# A nanobody against a feather star beta-microseminoprotein-like protein

The target is a beta-microseminoprotein-like protein from Comatulida, or possibly one domain of it: MQPLIHIFFLLSVAEFTTSSNCWFSKGPCVNGKKEYRVGGRWRVRYDDHCEDCTCVKSGFACCPIPYPVDIPKSCAAIFDDKKCKYHVVRRDKPCIPCSRPVSYIG

The starting binder is a 118-residue nanobody: EVQLVESGGGLVQPGGSLRLSCAASDYISSFRSMGWYRQAPGKGREFVAAIIGGGLPLYADSVKGRFTISRDNSKNTVYLQMNSLRAEDTAVYYCAARRFSAGPEYYWGQGTQVTVSS

Predicted structure:
């Protein structure tokens, strides 16, 4: 395993998202009962977002997948937890995609 | 430890409205996600709506267009405005929250009953 590569990837991800939403846990790299070695990656699924986690020497870091920000009041976000994707749609007609560009963070 | 206290449940006729409140014992701006789940008798707990990140509202398909989630940071409270209520909306509604810094664990309220009688 290349600790420099894994540290570099983690630092790159953390630098892109340091202002936002990553969190870190000291201790063993676990997701429920499953244990990971340094460099292991896994995804945690919630009903309203997903996180990508990476095991490093001192613990693991989890960052949210990119999510929409600054959406117009005329639009709303719907989350597909099976695909870990957001769909930004018109609030008055949710079957129609939002007509304005939407920015993502992450 | 965070405490979540729901209020605003009750009995309402089909087509009616209710507004649920969830007051938190800590600043709600510290939560990655705060929102609502519901559980009807004999069914699993189902996602309803949440506010994530810096204030993005999200909805389940079954309630979009009828329910509106909002928050008031000064009162540490999240609201669920429920309009055009149907019998299928009958459930215990639970407030749920997850912190930015605490990992994957949810805090849960004790629930408030919503009954839509036809």
């Amino acid at each position: 395993m290349q600790p420099l590569i894994h540290i570099f990837f983690l630092l790159s991800v953390a630098e892109f998202t340091t202002s936002s939403n990553c969190w870190f846990s000291k201790g063993p790299c676990v997701n429920g009962k499953k244990e990971y070695r340094v460099g292991g990656r896994w995804r945690v699924r919630y009903d309203d977002h997903c996180e990508d986690c990476t095991c490093v020497k001192s613990g693991f870091a989890c960052c949210p997948i990119p999510y929409p920000v600054d959406i117009p009041k005329s639009c709303a976000a719907i989350f597909d937890d099976k695909k870990c994707k957001y769909h930004v749609v018109r609030r008055d007609k949710p079957c129609i995609p939002c007509s304005r560009p939407v920015s993502y963070i992450g | 430890e965070v405490q979540l206290v729901e209020s605003g449940g009750g009995l309402v006729q089909p087509g009616g409205s209710l507004r649920l409140s969830c007051a938190a014992s800590d600043y709600i701006s510290s939560f990655r996600s705060m929102g609502w789940y519901r559980q009807a008798p004999g069914k699993g707990r189902e996602f309803v709506a949440a506010i994530i990140g810096g204030g993005l509202p999200l909805y389940a398909d079954s309630v979009k267009g009828r329910f509106t989630i909002s928050r008031d940071n000064s009162k540490n409270t999240v609201y669920l405005q429920m309009n055009s209520l149907r019998a299928e909306d009958t459930a215990v509604y639970y407030c749920a929250a997850r912190r930015f810094s605490a990992g994957p664990e949810y805090y849960w309220g004790q629930g408030t009953q919503v009954t839509v009688s036809s």

The target site combines strand residues W23, E51, P64, A76 to F79 and Y86 with loop residues N21, Y46 to H49, Y67, P68, I71, R91 and P94. Numbering runs sequentially along each chain, without an antibody scheme.

Nothing here is measured; every structure and outcome is a prediction. The starting nanobody, which cannot be placed reliably on the target, serves as the current lead until a mutant outranks it.

## 1. S33H

Binder S33, in CDR1, has no assignable contacts in the starting design. Compared with the current lead, the histidine mutant is predicted to bind worse. Its position is also uncertain, so contacts cannot explain the difference.

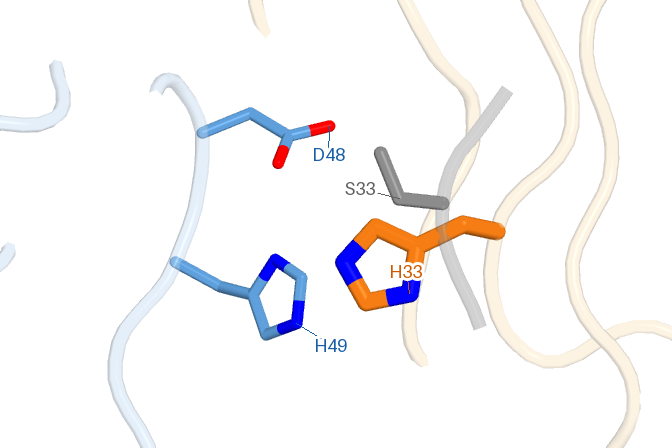
S33H near target D48 and H49, with the old side chain gray, the new one orange and target residues blue. These views use one predicted model apiece and draw its polar contacts as dashes; only those that persist from model to model count as bonds in the text.

## 2. L58I

Binder L58, in CDR2, likewise has no known partners. The predicted verdict on isoleucine is strongly beneficial, and L58I is carried forward.

The complex now has a well-defined arrangement, with I58 against target D48, F79 and Y86. Isoleucine branches closer to the backbone than leucine and favors extended strands, which may help it present a firm nonpolar surface to the two rings.

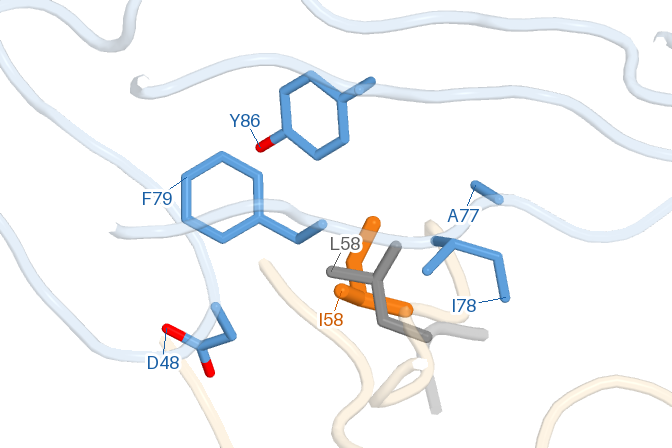
L58I with target D48, A77, I78, F79 and Y86.

## 3. S33W

In the current lead, binder S33 hydrogen-bonds to target D48. For this binder, tryptophan is predicted to hinder binding severely.

W33 lies against target H49 and hydrogen-bonds to it instead. Binder Y37 switches its hydrogen bond from target D47 to D48, and binder R32 leaves target H49. Although new contacts form with target Y67 and W23, the bulky ring probably disturbs the fit around the acidic loop.

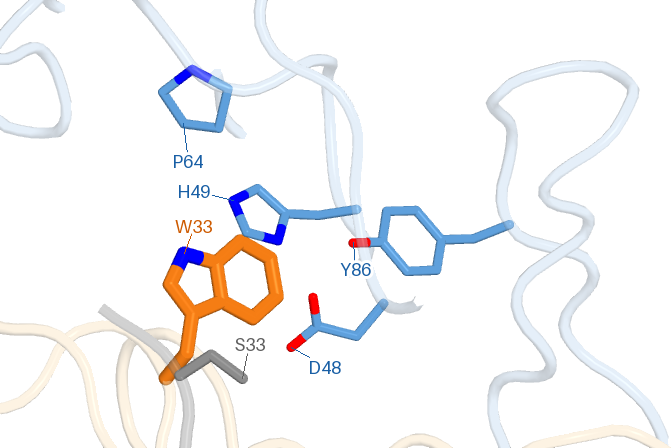
S33W with target D48, H49, P64 and Y86.

## 4. I58K

Binder I58 rests against target D48, F79 and Y86. Set against the current lead, the lysine mutant has far worse predicted binding. It cannot be placed with confidence. A flexible, charged chain is probably a poor substitute beside two aromatic rings, even with an aspartate nearby.

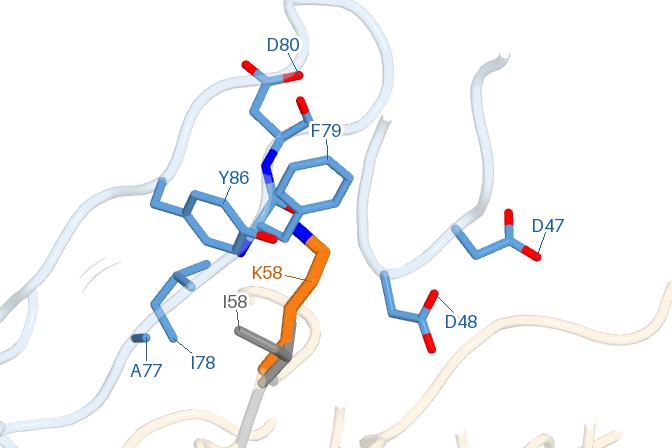
I58K laid onto the earlier design's pose, with target D47, D48, A77, I78, F79, D80 and Y86.

## 5. F100T

Binder F100, in CDR3, contacts target N21 and W23. The computed verdict on threonine is inconsequential, and the lead keeps phenylalanine.

T100 retains the contact with target W23, while binder R32 moves from target H49 to W23. A large ring appears dispensable here.

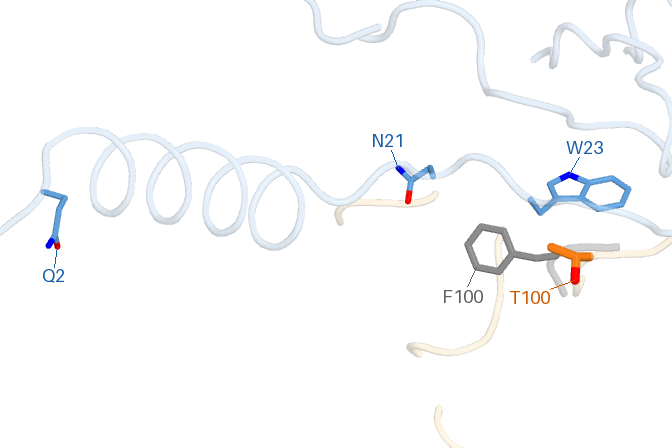
F100T with target Q2, N21 and W23.

## 6. S33K

Lysine replaces binder S33, the hydrogen-bond partner of target D48. This mutation is predicted to hinder binding greatly, and the model no longer settles on an arrangement. Opposite charges might seem a natural match, but lysine is probably too long for the space serine occupies.

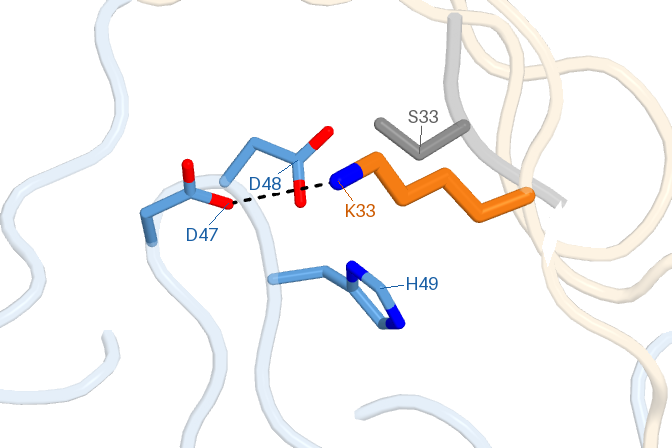
S33K with target D47, D48 and H49.

## 7. R98L

Binder R98, in CDR3, lies along target Y46 and hydrogen-bonds to target H49. The leucine mutant is predicted to bind far worse than the current lead, and its placement becomes unreliable. Leucine keeps some hydrocarbon surface but lacks the reach, hydrogen-bond donors and positive charge that likely suit this acidic loop.

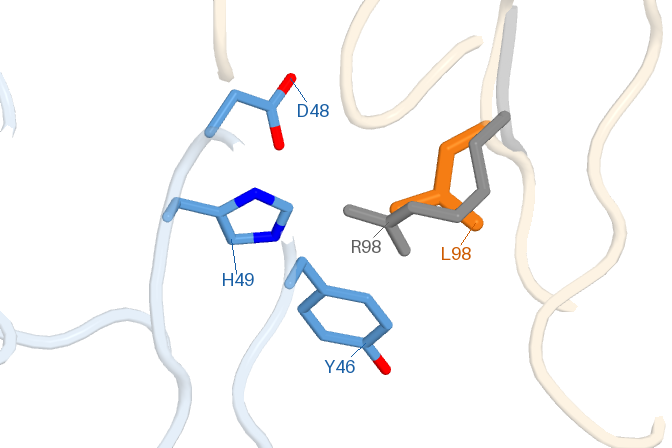
R98L with target Y46, D48 and H49.

## 8. P57L

Binder P57, in CDR2, only grazes target A77. The predicted verdict on leucine is detrimental.

L57 makes the same marginal contact, so the interface offers no explanation. Proline may instead help by restraining the backbone next to binder I58.

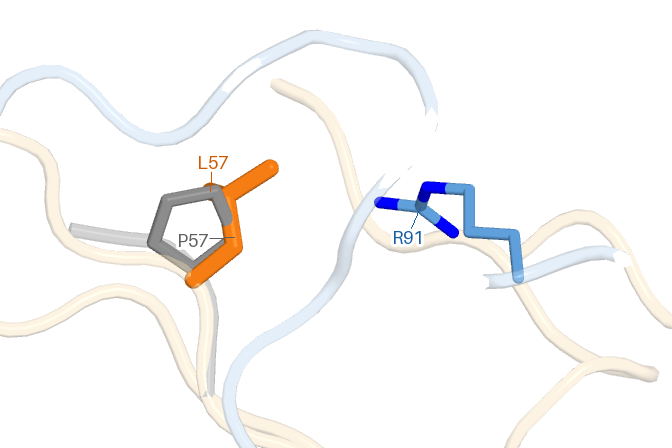
P57L with target R91.

## 9. I58G

Glycine removes the side chain with which binder I58 meets target D48, F79 and Y86. In the model, this hinders binding severely, leaving no dependable arrangement. Lost nonpolar contact and a looser backbone could both contribute.

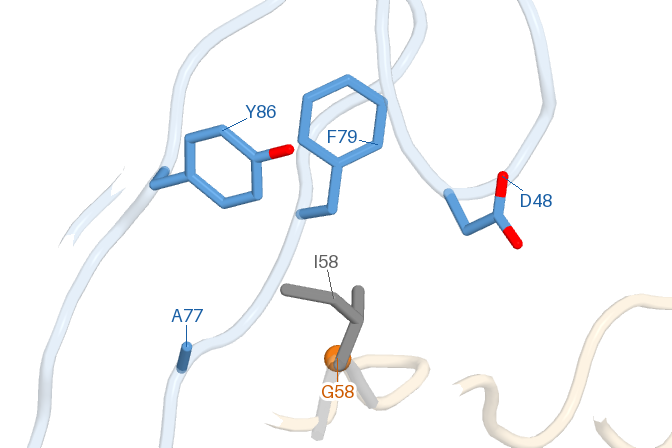
I58G laid onto the earlier design's pose, with target D48, A77, F79 and Y86.

## 10. I52T

Binder I52, in CDR2, sits against target D48. Relative to the current lead, the threonine mutant has much worse predicted binding.

T52 holds no steady target contact, and the backbone hydrogen bond between binder Y59 and target F79 disappears. Threonine keeps isoleucine's branching but is smaller and polar, suggesting that nonpolar bulk here helps seat the rest of CDR2.

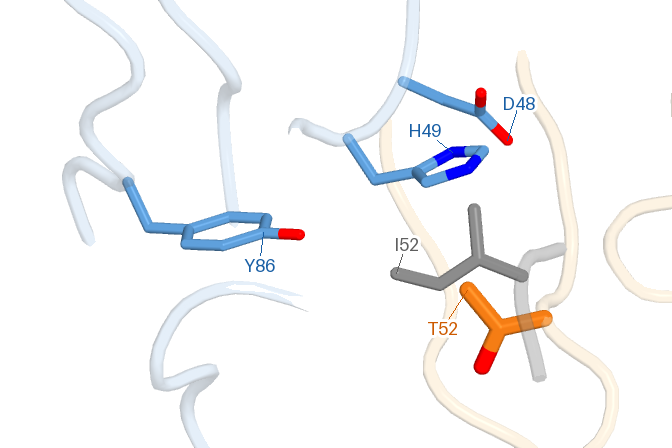
I52T with target D48, H49 and Y86.

## 11. G103R

Binder G103, in CDR3, just brushes target Y46. The computed verdict on arginine is inconsequential, and glycine stays. R103 finds no lasting partner, so its added size and charge probably remain outside the interface.

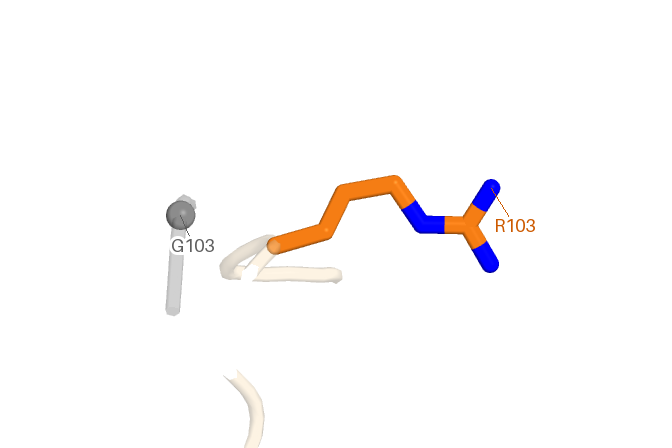
G103R, with no target residue close enough to be drawn.

## 12. S33D

Aspartate replaces binder S33, whose hydroxyl bonds to target D48. For this binder, the mutation is expected to hinder binding greatly, and the mutant has no clear placement.

Repulsion between the carboxylates is plausible, but histidine, tryptophan and lysine also fare worse than serine. The common requirement seems to be a small, neutral hydrogen-bond donor.

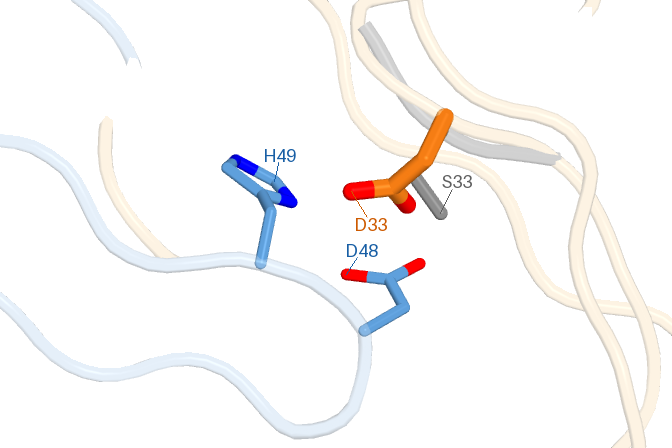
S33D laid onto the earlier design's pose, with target D48 and H49.

## 13. I58M

Methionine takes the place of binder I58 against target D48, F79 and Y86. The mutant is predicted to bind far worse than the current lead, with no trustworthy arrangement. Since leucine also falls short, hydrophobicity alone seems insufficient, and isoleucine's shape probably matters.

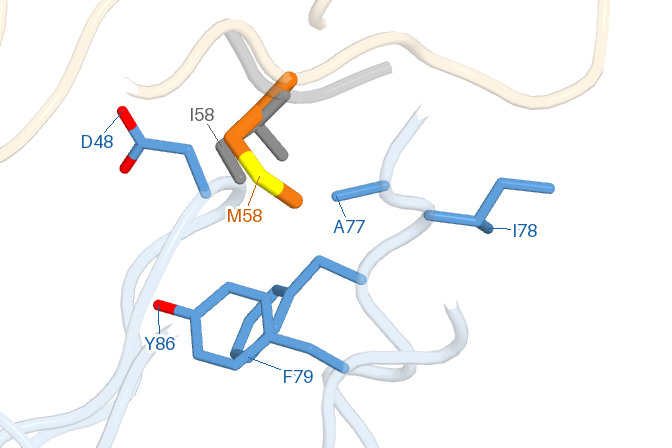
I58M with target D48, A77, I78, F79 and Y86.

## 14. S101G

Binder S101, in CDR3, lightly touches target W23 and Y46. The predicted verdict on glycine is beneficial, and S101G joins L58I in the current lead.

The nanobody shifts, leaving G101 skimming target N21, C22 and W23. Binder I52 gains target Y86, and binder L56 trades target Y67 for A77. Binder R32 reaches target Y67 but loses a hydrogen bond to the target N21 backbone and a salt bridge with target E51. Glycine's flexibility may let CDR3 settle more comfortably, though these mixed changes give no single cause.

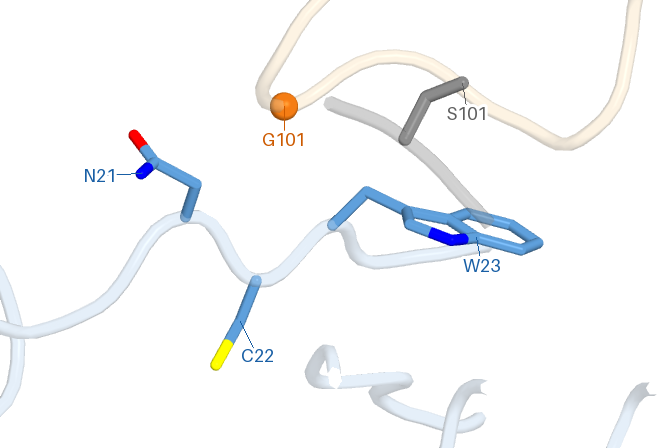
S101G with target N21, C22 and W23, the old binder laid onto the new pose.

## 15. I58K

Lysine is tried again in the lead containing G101, where binder I58 still contacts target D48, F79 and Y86. The mutation is predicted to hinder binding severely.

This time the contacts can be read. K58 touches target D48 and F79, hydrogen-bonds to the target D47 backbone and forms a salt bridge with target D81. It misses target Y86, however, and binder L56 loses target I71. The new polar bonds apparently cannot compensate for isoleucine's close fit.

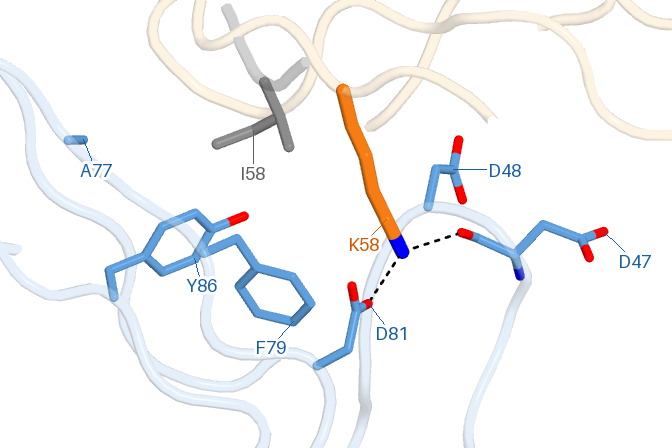
I58K with target D47, D48, A77, F79, D81 and Y86.

## 16. F100H

In the current lead, binder F100 rests on target N21. The histidine mutant is predicted to bind worse.

H100 contacts target W23 instead. Further away, binder L56 exchanges target A77 and Y86 for Y67, and binder R32 loses target Y67. Polarity alone is an unlikely cause, since threonine is tolerated in the earlier lead. The rearrangement may matter, but the contacts do not settle it.

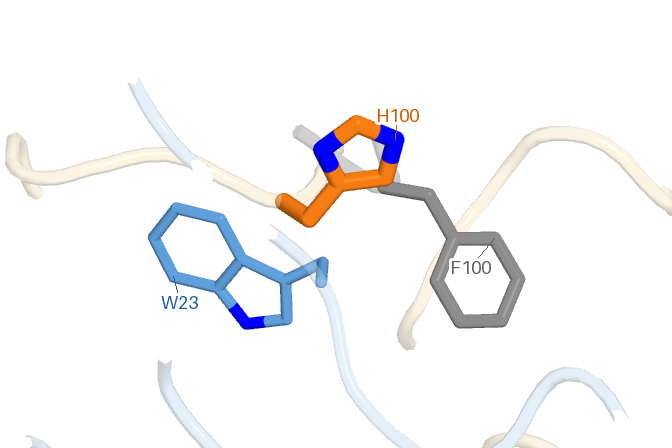
F100H with target W23, the old binder laid onto the new pose.

## 17. G53L

Binder G53, in CDR2, makes only glancing contact with target Y67. The computed verdict on leucine is beneficial, and G53L is carried forward.

L53 nestles against target N21, P64 and Y67, and the nanobody shifts again. Binder R32 leaves target H49 and Y67 and recovers its bonds to the target N21 backbone and E51. Binder L56 returns from target A77 to Y67. Leucine probably fills space that glycine leaves empty beside the proline and tyrosine rings.

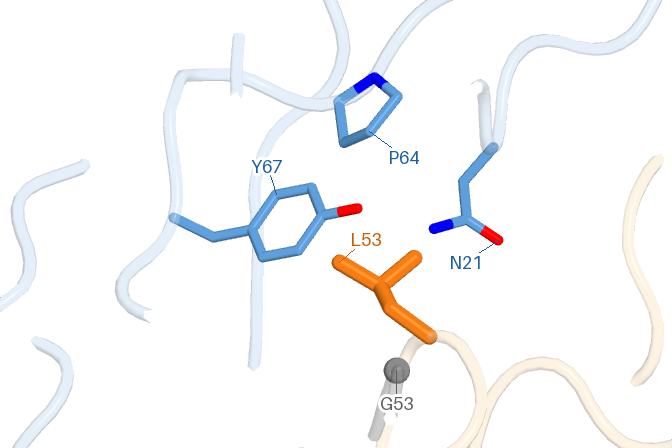
G53L with target N21, P64 and Y67.

## 18. L56H

Binder L56, in CDR2, lies against target Y67 and P68. For this binder, histidine is predicted to hinder binding greatly, and the arrangement becomes uncertain. A flat, polar ring probably suits this largely nonpolar patch less well than leucine does.

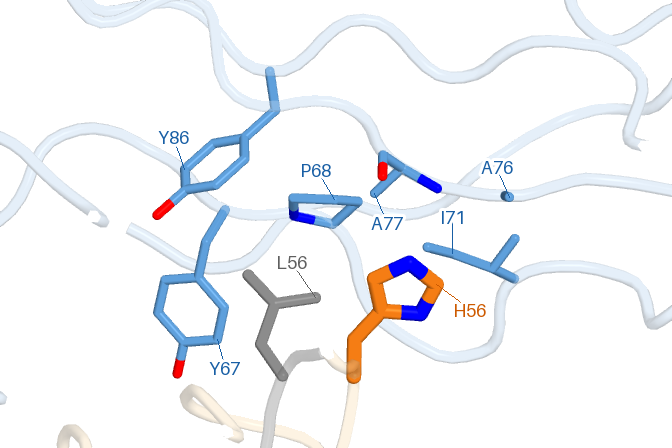
L56H with target Y67, P68, I71, A76, A77 and Y86.

## 19. F100Y

Binder F100 now contacts target W23. The tyrosine mutant and the current lead are about equivalent in predicted binding, so phenylalanine stays.

Y100 only brushes target N21. Giving up the W23 contact at no evident cost suggests that this position contributes little, although the histidine result shows that not every replacement is harmless.

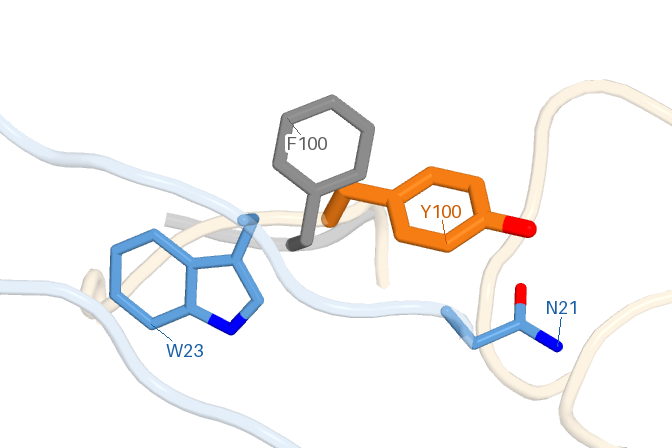
F100Y with target N21 and W23.

## What the target wants from a binder

The best design carries L58I, S101G and G53L, has a confidently modelled interface and is predicted to bind far better than the start: EVQLVESGGGLVQPGGSLRLSCAASDYISSFRSMGWYRQAPGKGREFVAAIILGGLPIYADSVKGRFTISRDNSKNTVYLQMNSLRAEDTAVYYCAARRFGAGPEYYWGQGTQVTVSS

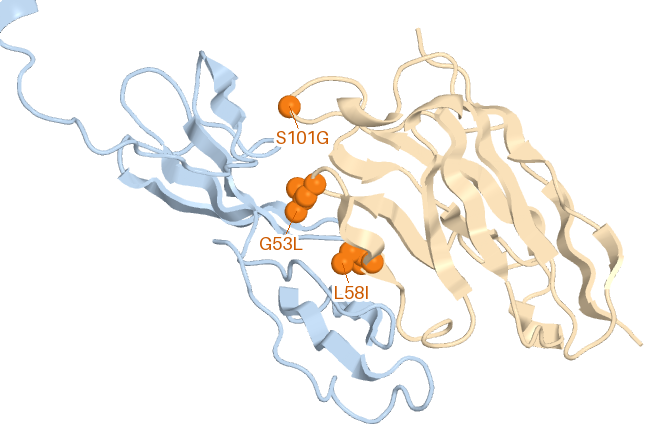
The final complex, with the target pale blue, the binder pale orange and side chains that differ from the start as orange spheres.

The predictions favor a closely fitted, nonpolar CDR2. Binder position 58 prefers isoleucine against target D48, F79 and Y86, over leucine, methionine, lysine or glycine. Binder I52 supplies bulk against target D48, H49 and Y86, while leucines at 53 and 56 cover the patch around target P64, Y67 and P68. Proline is favored over leucine at 57. Alongside these, binder Y59 forms backbone hydrogen bonds with target A77 and F79.

The target's loop from Y46 to H49 appears to need precisely placed polar partners. The predictions favor a small hydroxyl at binder 33 for target D48, and arginine at 98, which in the final design lies along target Y46, forms a salt bridge with D48 and hydrogen-bonds to H49. Binder Y37 bonds to target D47, and binder R32 to target N21 and E51, though neither binder residue is tested by mutation. Elsewhere in CDR3, glycine is favored over serine at 101, position 100 accepts phenylalanine, threonine or tyrosine better than histidine, and arginine at 103 adds nothing.

The predictions argue against bulk or charge at binder 33, polar replacements at 52 and 56, giving up R98, and trading the fit of I58 for a salt bridge.